# Fitting a helical minibinder to calpastatin

This site on calpastatin mixes aromatic and aliphatic side chains with charged groups and exposed loop backbone. A binder has to cover the greasy parts while compensating any polar group that it takes away from water, and here it must do so from the helices of a 67-residue scaffold.

Target sequence: MKSHNLERYISAQKSVYQTALGELKSGKKQSHWMWYIFPQIQGLGYTEISKRYAIEDLEEAAEYLQHRMLGPRLILLSHVLLSLETNDAHKIFGSPDDLKLKSCMTLFSHVPGADPVFELVLKKFFNGLKDHITLKILNLQNQN

Starting binder sequence: SEAELYIMELKDMVSWNDPQITTYYNEIKSGKLSKGELKAAKKAFNKHTREFKKANSALVKELKKLQ

The predicted pose of the binder on its target:
Amino acid sequence: MKSHNLERYISAQKSVYQTALGELKSGKKQSHWMWYIFPQIQGLGYTEISKRYAIEDLEEAAEYLQHRMLGPRLILLSHVLLSLETNDAHKIFGSPDDLKLKSCMTLFSHVPGADPVFELVLKKFFNGLKDHITLKILNLQNQN
Amino acid sequence: SEAELYIMELKDMVSWNDPQITTYYNEIKSGKLSKGELKAAKKAFNKHTREFKKANSALVKELKKLQ
Repeated sequence: MKSHNLERYISAQKSVYQTALGELKSGKKQSHWMWYIFPQIQGLGYTEISKRYAIEDLEEAAEYLQHRMLGPRLILLSHVLLSLETNDAHKIFGSPDDLKLKSCMTLFSHVPGADPVFELVLKKFFNGLKDHITLKILNLQNQN
Repeated sequence: SEAELYIMELKDMVSWNDPQITTYYNEIKSGKLSKGELKAAKKAFNKHTREFKKANSALVKELKKLQ
């Protein structure tokens, strides 16, 4: 079994979480924090920062949601997104971060017992559609 | 710096679009898609290819400034 190091998210979020929360409440992402705050499944990018802050699999995603700090933060930020008047993720995040949000919400919505907020974000901003490549990666990981 | 951030954003756009291109190419080539699925896959392939080319071209331009 691989060891998951969630501390990398805690360390990165220490300096950026409050900024991310404030920018999302204002309706516009204005600084660089996407990888640390809305992580995506491994395999969607090959830059060093993308690889370092990628979620390896559903087991790590489940551990992330169960973490006493990381889980509640992701749920709160997802509710902030639901509170915004706009339904246009591109207006909030720009490209490609709007699609990174779709990938993040798809990943966490597939954790057994996950908070329904992740699917609600997909419904609000993406017509309930899930990220195709995230689903493909998760399906491949599920094969022996 | 602003230049370093710009280069980082271009690298991120290249990195994000590349796996999408490969995925949709393989699905289109598979012969397994319905007519509607094929239309959607081709549209996605073209979109990701266009975004990749735009970002890569901008990176090449930035590299030429160092020569």

All structures and binding effects described here are predicted by computation, and none has been measured.

In the starting model, the binder's first helix runs from the target's His32 and Trp35, past its Tyr46 loop and the patch around Leu99, to His132, Ile133 and Lys136. Each variant makes one change to the best design so far and is compared with it.

## The His132 edge and the Tyr46 loop

Tyr24His replaces a binder tyrosine that rests against the target's His132. The change is predicted to diminish binding. The variant has no reliably modelled pose, so it is only a guess that the smaller, more polar ring covers this edge less well.

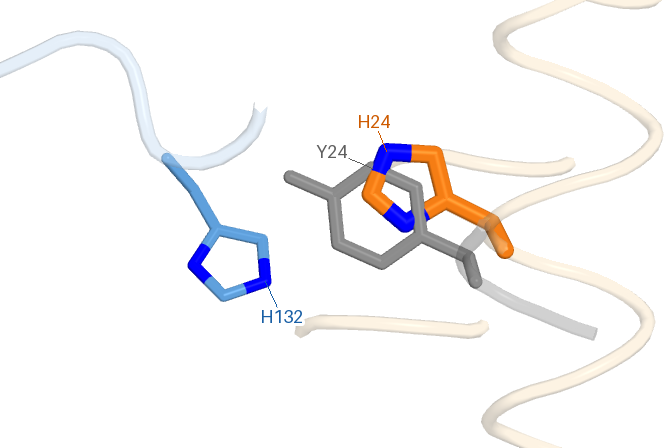
Tyr24His beside the target's His132, with the old side chain in gray, the new one in orange and the target residue in blue. Here and below, any dashes link polar atoms that lie close in one sampled model; some don't hold up in repeat predictions, and the text doesn't count them.

The binder's Ser15 lies against the target's Tyr46 and hydrogen-bonds to its backbone. With Ser15Trp, computed binding goes down. The new contacts are uncertain, but an indole is probably hard to accommodate where a small hydroxyl approaches the main chain.

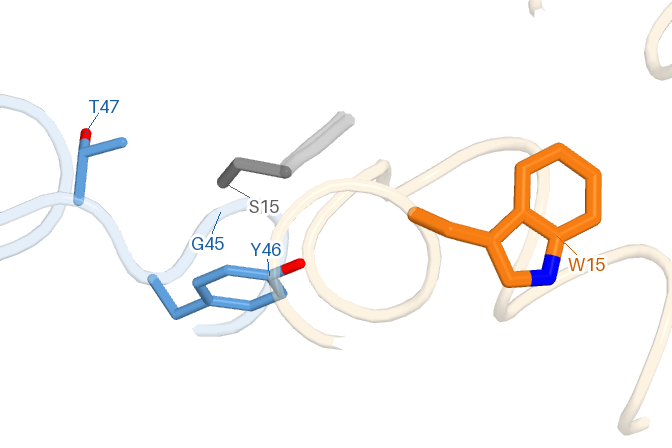
Ser15Trp, laid onto the earlier design's pose, with the target's Gly45, Tyr46 and Thr47.

Glu27Ile removes a carboxylate that hydrogen-bonds to the target's His132 and forms a salt bridge with Lys136. Computed binding is about the same, and glutamate stays. Isoleucine still touches His132, while contacts shift elsewhere: the binder's Met13 reaches the target's Ser95, for example, and Ser15 loses its bond to the loop. Either these shifts balance out or the polar links at this edge add little.

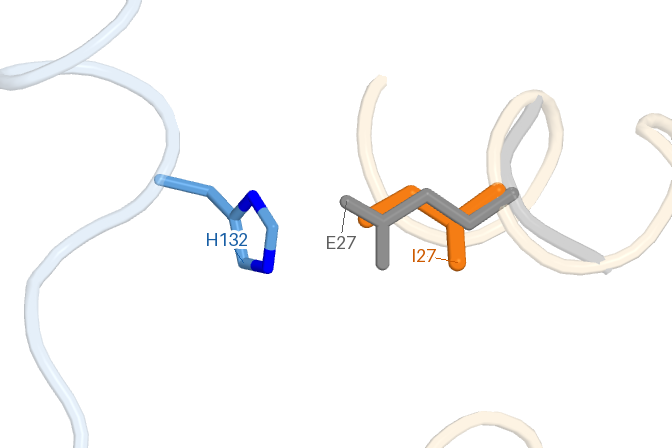
Glu27Ile next to the target's His132, with the old binder laid onto the new pose.

Ser15Met puts a flexible, nonpolar chain in place of the serine bonded to the target's Tyr46 backbone. This is predicted to diminish binding, and no dependable pose emerges. Like tryptophan, methionine adds bulk and gives up the hydroxyl, and either could be responsible.

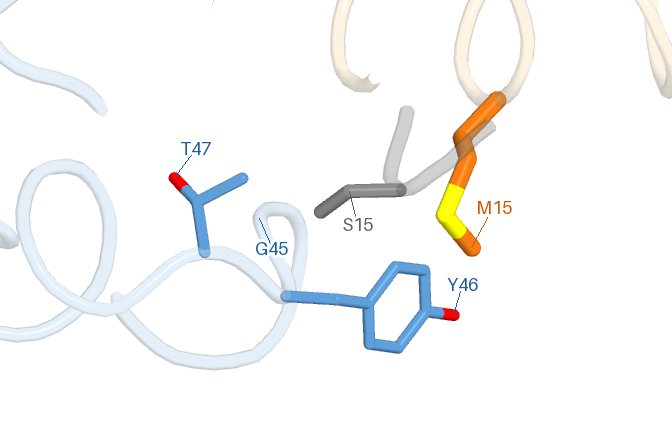
Ser15Met alongside the target's Gly45, Tyr46 and Thr47.

## The central patch around Leu99 and Lys100

Trp16Phe trims the binder ring that sits against the target's Leu44, Pro96, Leu99 and Lys100. Computed binding goes up, making this the best design so far. Phenylalanine touches the same residues, so the contacts alone do not explain the gain. Its compact, flat ring may simply settle more comfortably among the leucines, the proline and the hydrocarbon part of the lysine.

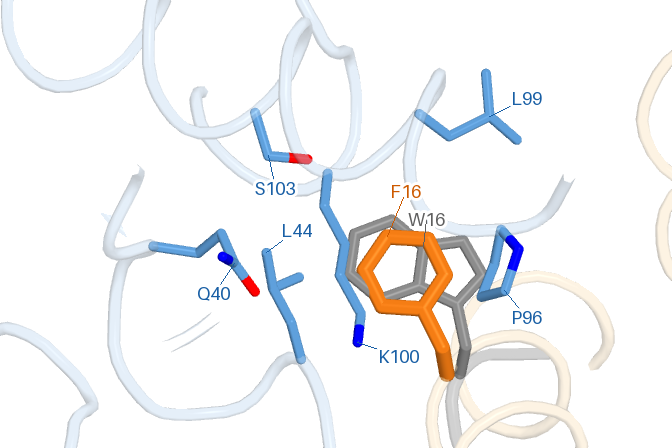
Trp16Phe among the target's Gln40, Leu44, Pro96, Leu99, Lys100 and Ser103.

Next door, Asn17Glu alters a binder residue with no persistent target contact. The change is predicted to diminish binding. There is no trustworthy pose to show why, though a new negative charge beside a hydrophobic patch could be costly.

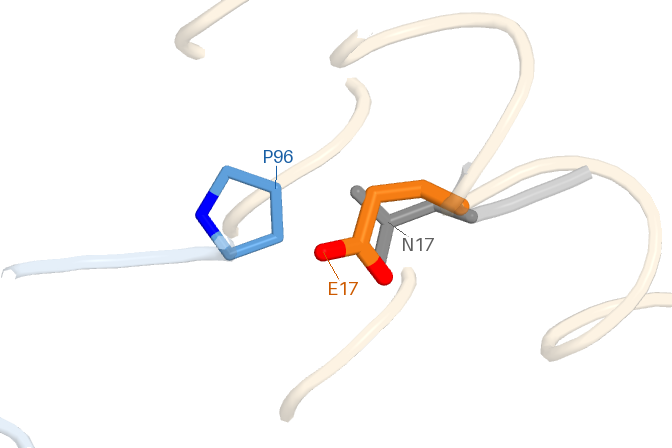
Asn17Glu shown with the target's Pro96.

On the binder's second helix, His48 only grazes the target's Leu99. His48Val sends computed binding down and leaves the pose uncertain. So slight a contact hardly explains the loss, and valine's modest helix-forming tendency is one possible cause.

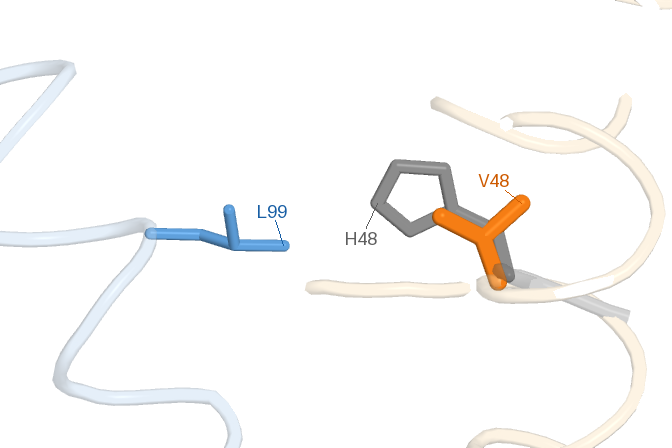
His48Val near the target's Leu99.

Asp12Val replaces an aspartate that lies against the target's Trp35, hydrogen-bonds to it and pairs with Lys100, while sitting close to the like charge of Asp97. Computed binding falls sharply. The variant cannot be placed with confidence, but valine can make neither polar bond, which probably outweighs any relief from repulsion.

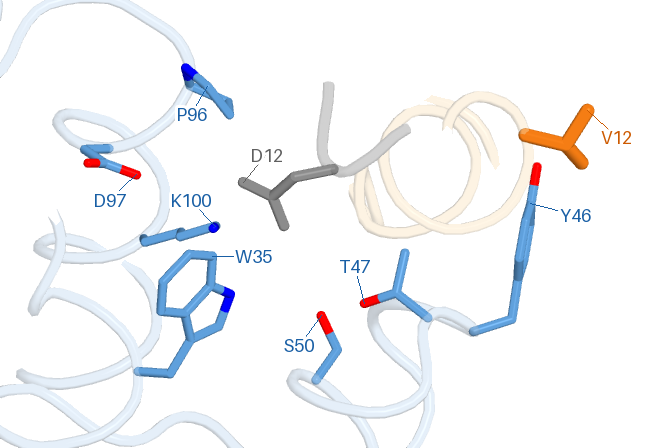
Asp12Val, laid onto the earlier design's pose, with target residues including Trp35, Asp97 and Lys100.

## The flanking loops at Ser95 and Leu44

Lys47Tyr changes a second-helix lysine that just brushes the target's Leu99. It is predicted to boost binding greatly and is carried forward with Phe16. The tyrosine packs against Leu99 and hydrogen-bonds to the target's Ser95, although the binder's Phe16 loses contact with Leu44 in this model. A ring tipped with a hydroxyl seems well suited to a spot where a hydrophobic patch meets a polar loop.

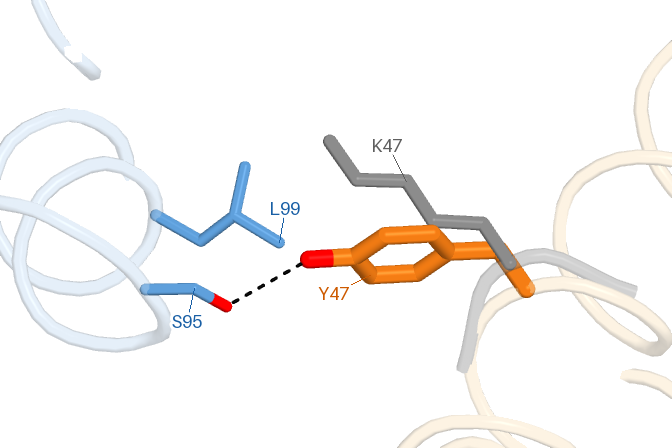
Lys47Tyr with the target's Ser95 and Leu99.

One turn along, Glu51Asp shortens a side chain in marginal contact with the target's Ser95. Computed binding goes down steeply. Aspartate skims Ser95 just as lightly, while the binder's Met8 leaves His32 and its Asp12 and Phe16 pick up the target's Ser50 and Leu44, respectively. These shifts offer no clear explanation, and aspartate's poorer fit in a helix may be the cause.

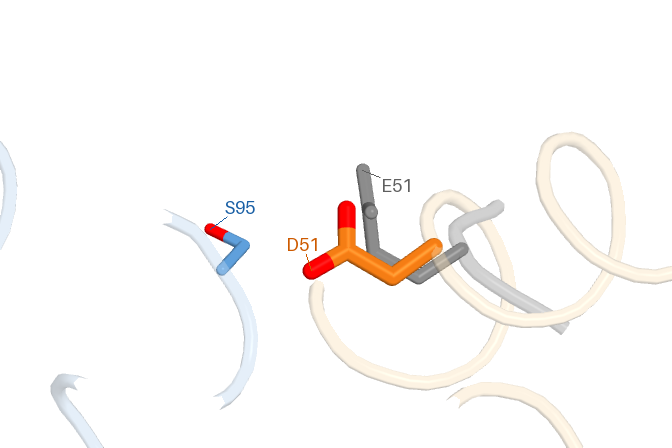
Glu51Asp near the target's Ser95.

Pro19Val exchanges a first-helix proline that makes only glancing contact with the target's Gly43, Leu44, Tyr46 and Ile133. The change is predicted to boost binding and joins the best design so far. Valine nestles against Leu44 and Tyr46. Among other adjustments, the binder's Met8 moves from His32 to Trp35 and Ile49, and its Leu5 meets His32. Better hydrophobic cover of the loop is a likely reason, though removing proline may also let the helix settle differently.

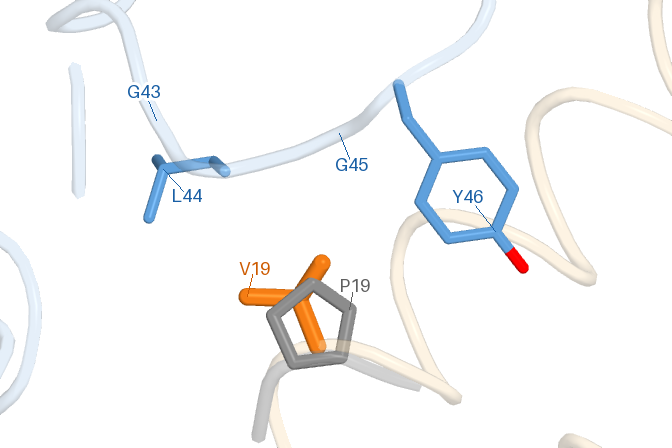
Pro19Val against the target's Gly43, Leu44, Gly45 and Tyr46.

## Across the middle, from Trp35 to Ser95

The binder's Asp12 now hydrogen-bonds to the target's Thr47 as well as Trp35, and retains its salt bridge with Lys100. Asp12Tyr is predicted to diminish binding severely. The ring lies against Trp35, Ser50 and Lys100 without those polar bonds. The binder's Glu9 takes up a salt bridge to Lys100, but its Phe16 leaves Pro96 and Lys100, and its Tyr47 loses the bond to Ser95. The extra bulk appears to disturb the neighbouring interface too.

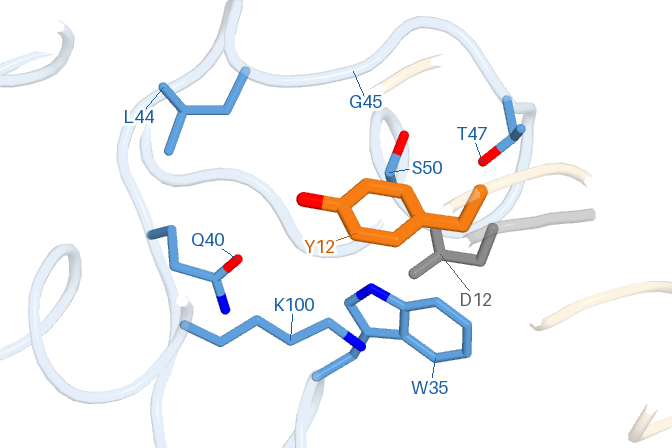
Asp12Tyr amid target residues including Trp35, Thr47, Ser50 and Lys100.

Ser15Arg brings a long, charged side chain to the position where serine bonds to the target's Tyr46 backbone. Computed binding drops a long way. Arginine touches Tyr46 and Thr47, but the backbone bond is gone and the binder's Asp18 loses contact with Tyr46. Together with tryptophan and methionine, this suggests that the loop prefers a small hydrogen-bonding partner.

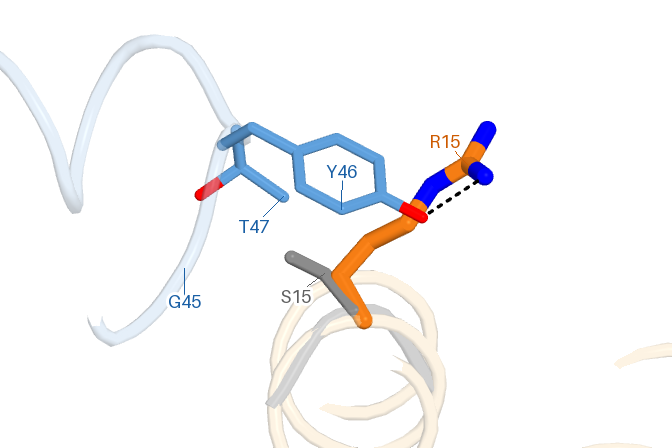
Ser15Arg beside the target's Gly45, Tyr46 and Thr47.

In the best design so far, Phe16 contacts the target's Leu44, Pro96, Leu99 and Lys100. With Phe16Ile, computed binding goes down by a wide margin. Only the Lys100 contact survives. Hydrophobicity alone seems insufficient, since the short, branched chain fails to span a patch that both aromatic residues cover.

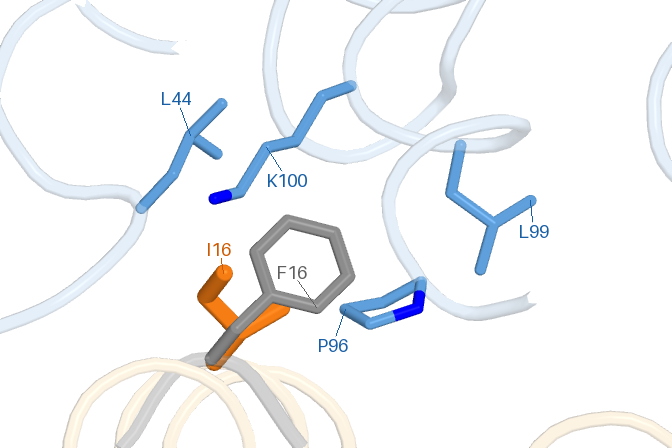
Phe16Ile with the target's Leu44, Pro96, Leu99 and Lys100.

Asp12His substitutes an imidazole for the carboxylate linking the target's Trp35, Thr47 and Lys100. This is predicted to diminish binding greatly. Histidine touches Trp35 and Lys100 and hydrogen-bonds to the lysine, but the salt bridge and the bonds to Trp35 and Thr47 disappear. A mostly neutral ring is apparently a poor stand-in for a compact anion.

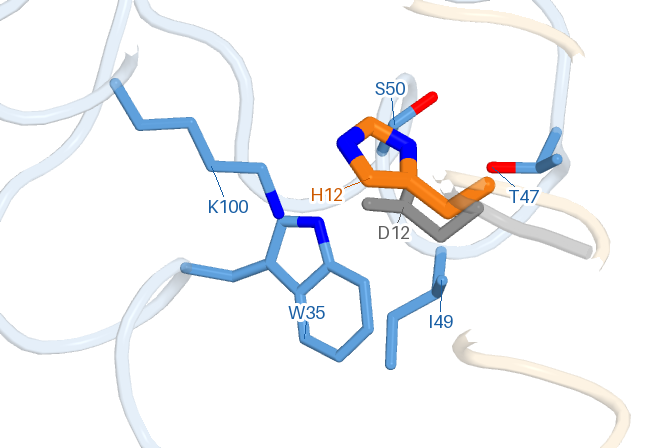
Asp12His among the target's Trp35, Thr47, Ile49, Ser50 and Lys100.

Glu51Met takes the charge off the binder residue that skims the target's Ser95. Computed binding is essentially unchanged, so glutamate is retained. Methionine makes the same faint contact. Both residues are long and favor helices, which suggests that aspartate's penalty reflects length or helix preference and that the charge is dispensable.

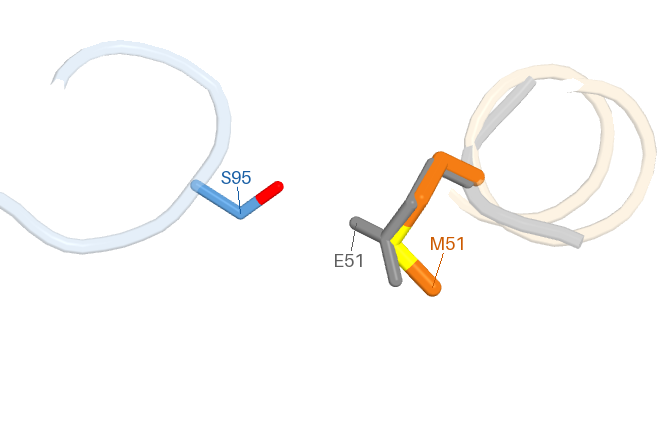
Glu51Met shown with the target's Ser95.

Asp12Gly deletes the side chain that bonds to the target's Trp35, Thr47 and Lys100. Computed binding goes down, though less than with valine, tyrosine or histidine. Glycine scarcely reaches Trp35 and Thr47. A reasonable reading is that every replacement pays for losing the carboxylate, and the others pay again for putting an ill-matched group in its place.

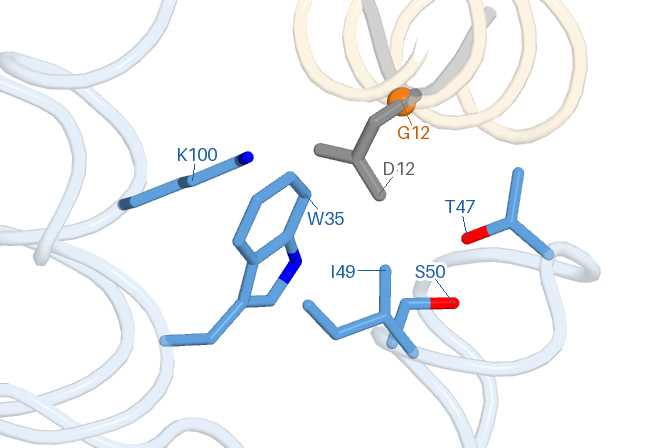
Asp12Gly with the target's Trp35, Thr47, Ile49, Ser50 and Lys100.

## The interface as a whole

The best design overall carries Trp16Phe, Pro19Val and Lys47Tyr. Its predicted binding is far better than that of the starting design, and its interface is modelled with confidence.

Final binder sequence: SEAELYIMELKDMVSFNDVQITTYYNEIKSGKLSKGELKAAKKAFNYHTREFKKANSALVKELKKLQ

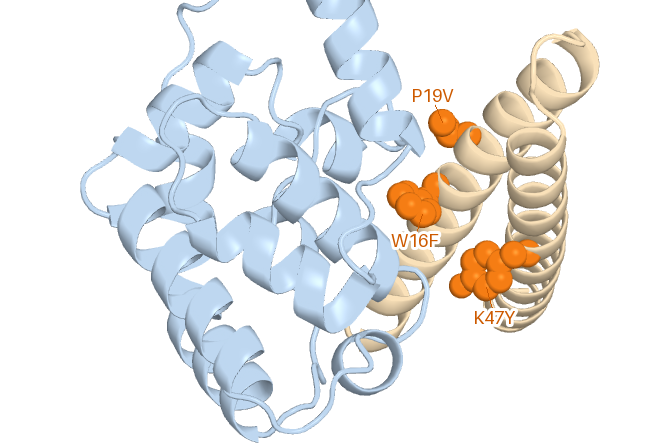
The whole final complex, with the target in pale blue, the binder in pale orange and the side chains that differ from the start as orange spheres.

The predictions favor a binder with short polar side chains at the centre of its first helix: a carboxylate at position 12 for the target's Trp35, Thr47 and Lys100, and a small hydroxyl at 15 for the Tyr46 backbone. Beside these, they favor phenylalanine at 16 across the target's Leu44, Pro96, Leu99 and Lys100, valine at 19 against Leu44 and Tyr46, and tyrosine at 47 reaching from the second helix to Ser95.

The binder's edges allow some freedom, with isoleucine at 27 and methionine at 51 each about as good as glutamate, while Asn17, Tyr24 and His48 are each preferred to the one alternative tried. For predicted binding, the things to avoid are losing the carboxylate at 12, adding bulk at 15, trading the ring at 16 for a short branched chain, and placing aspartate at 51.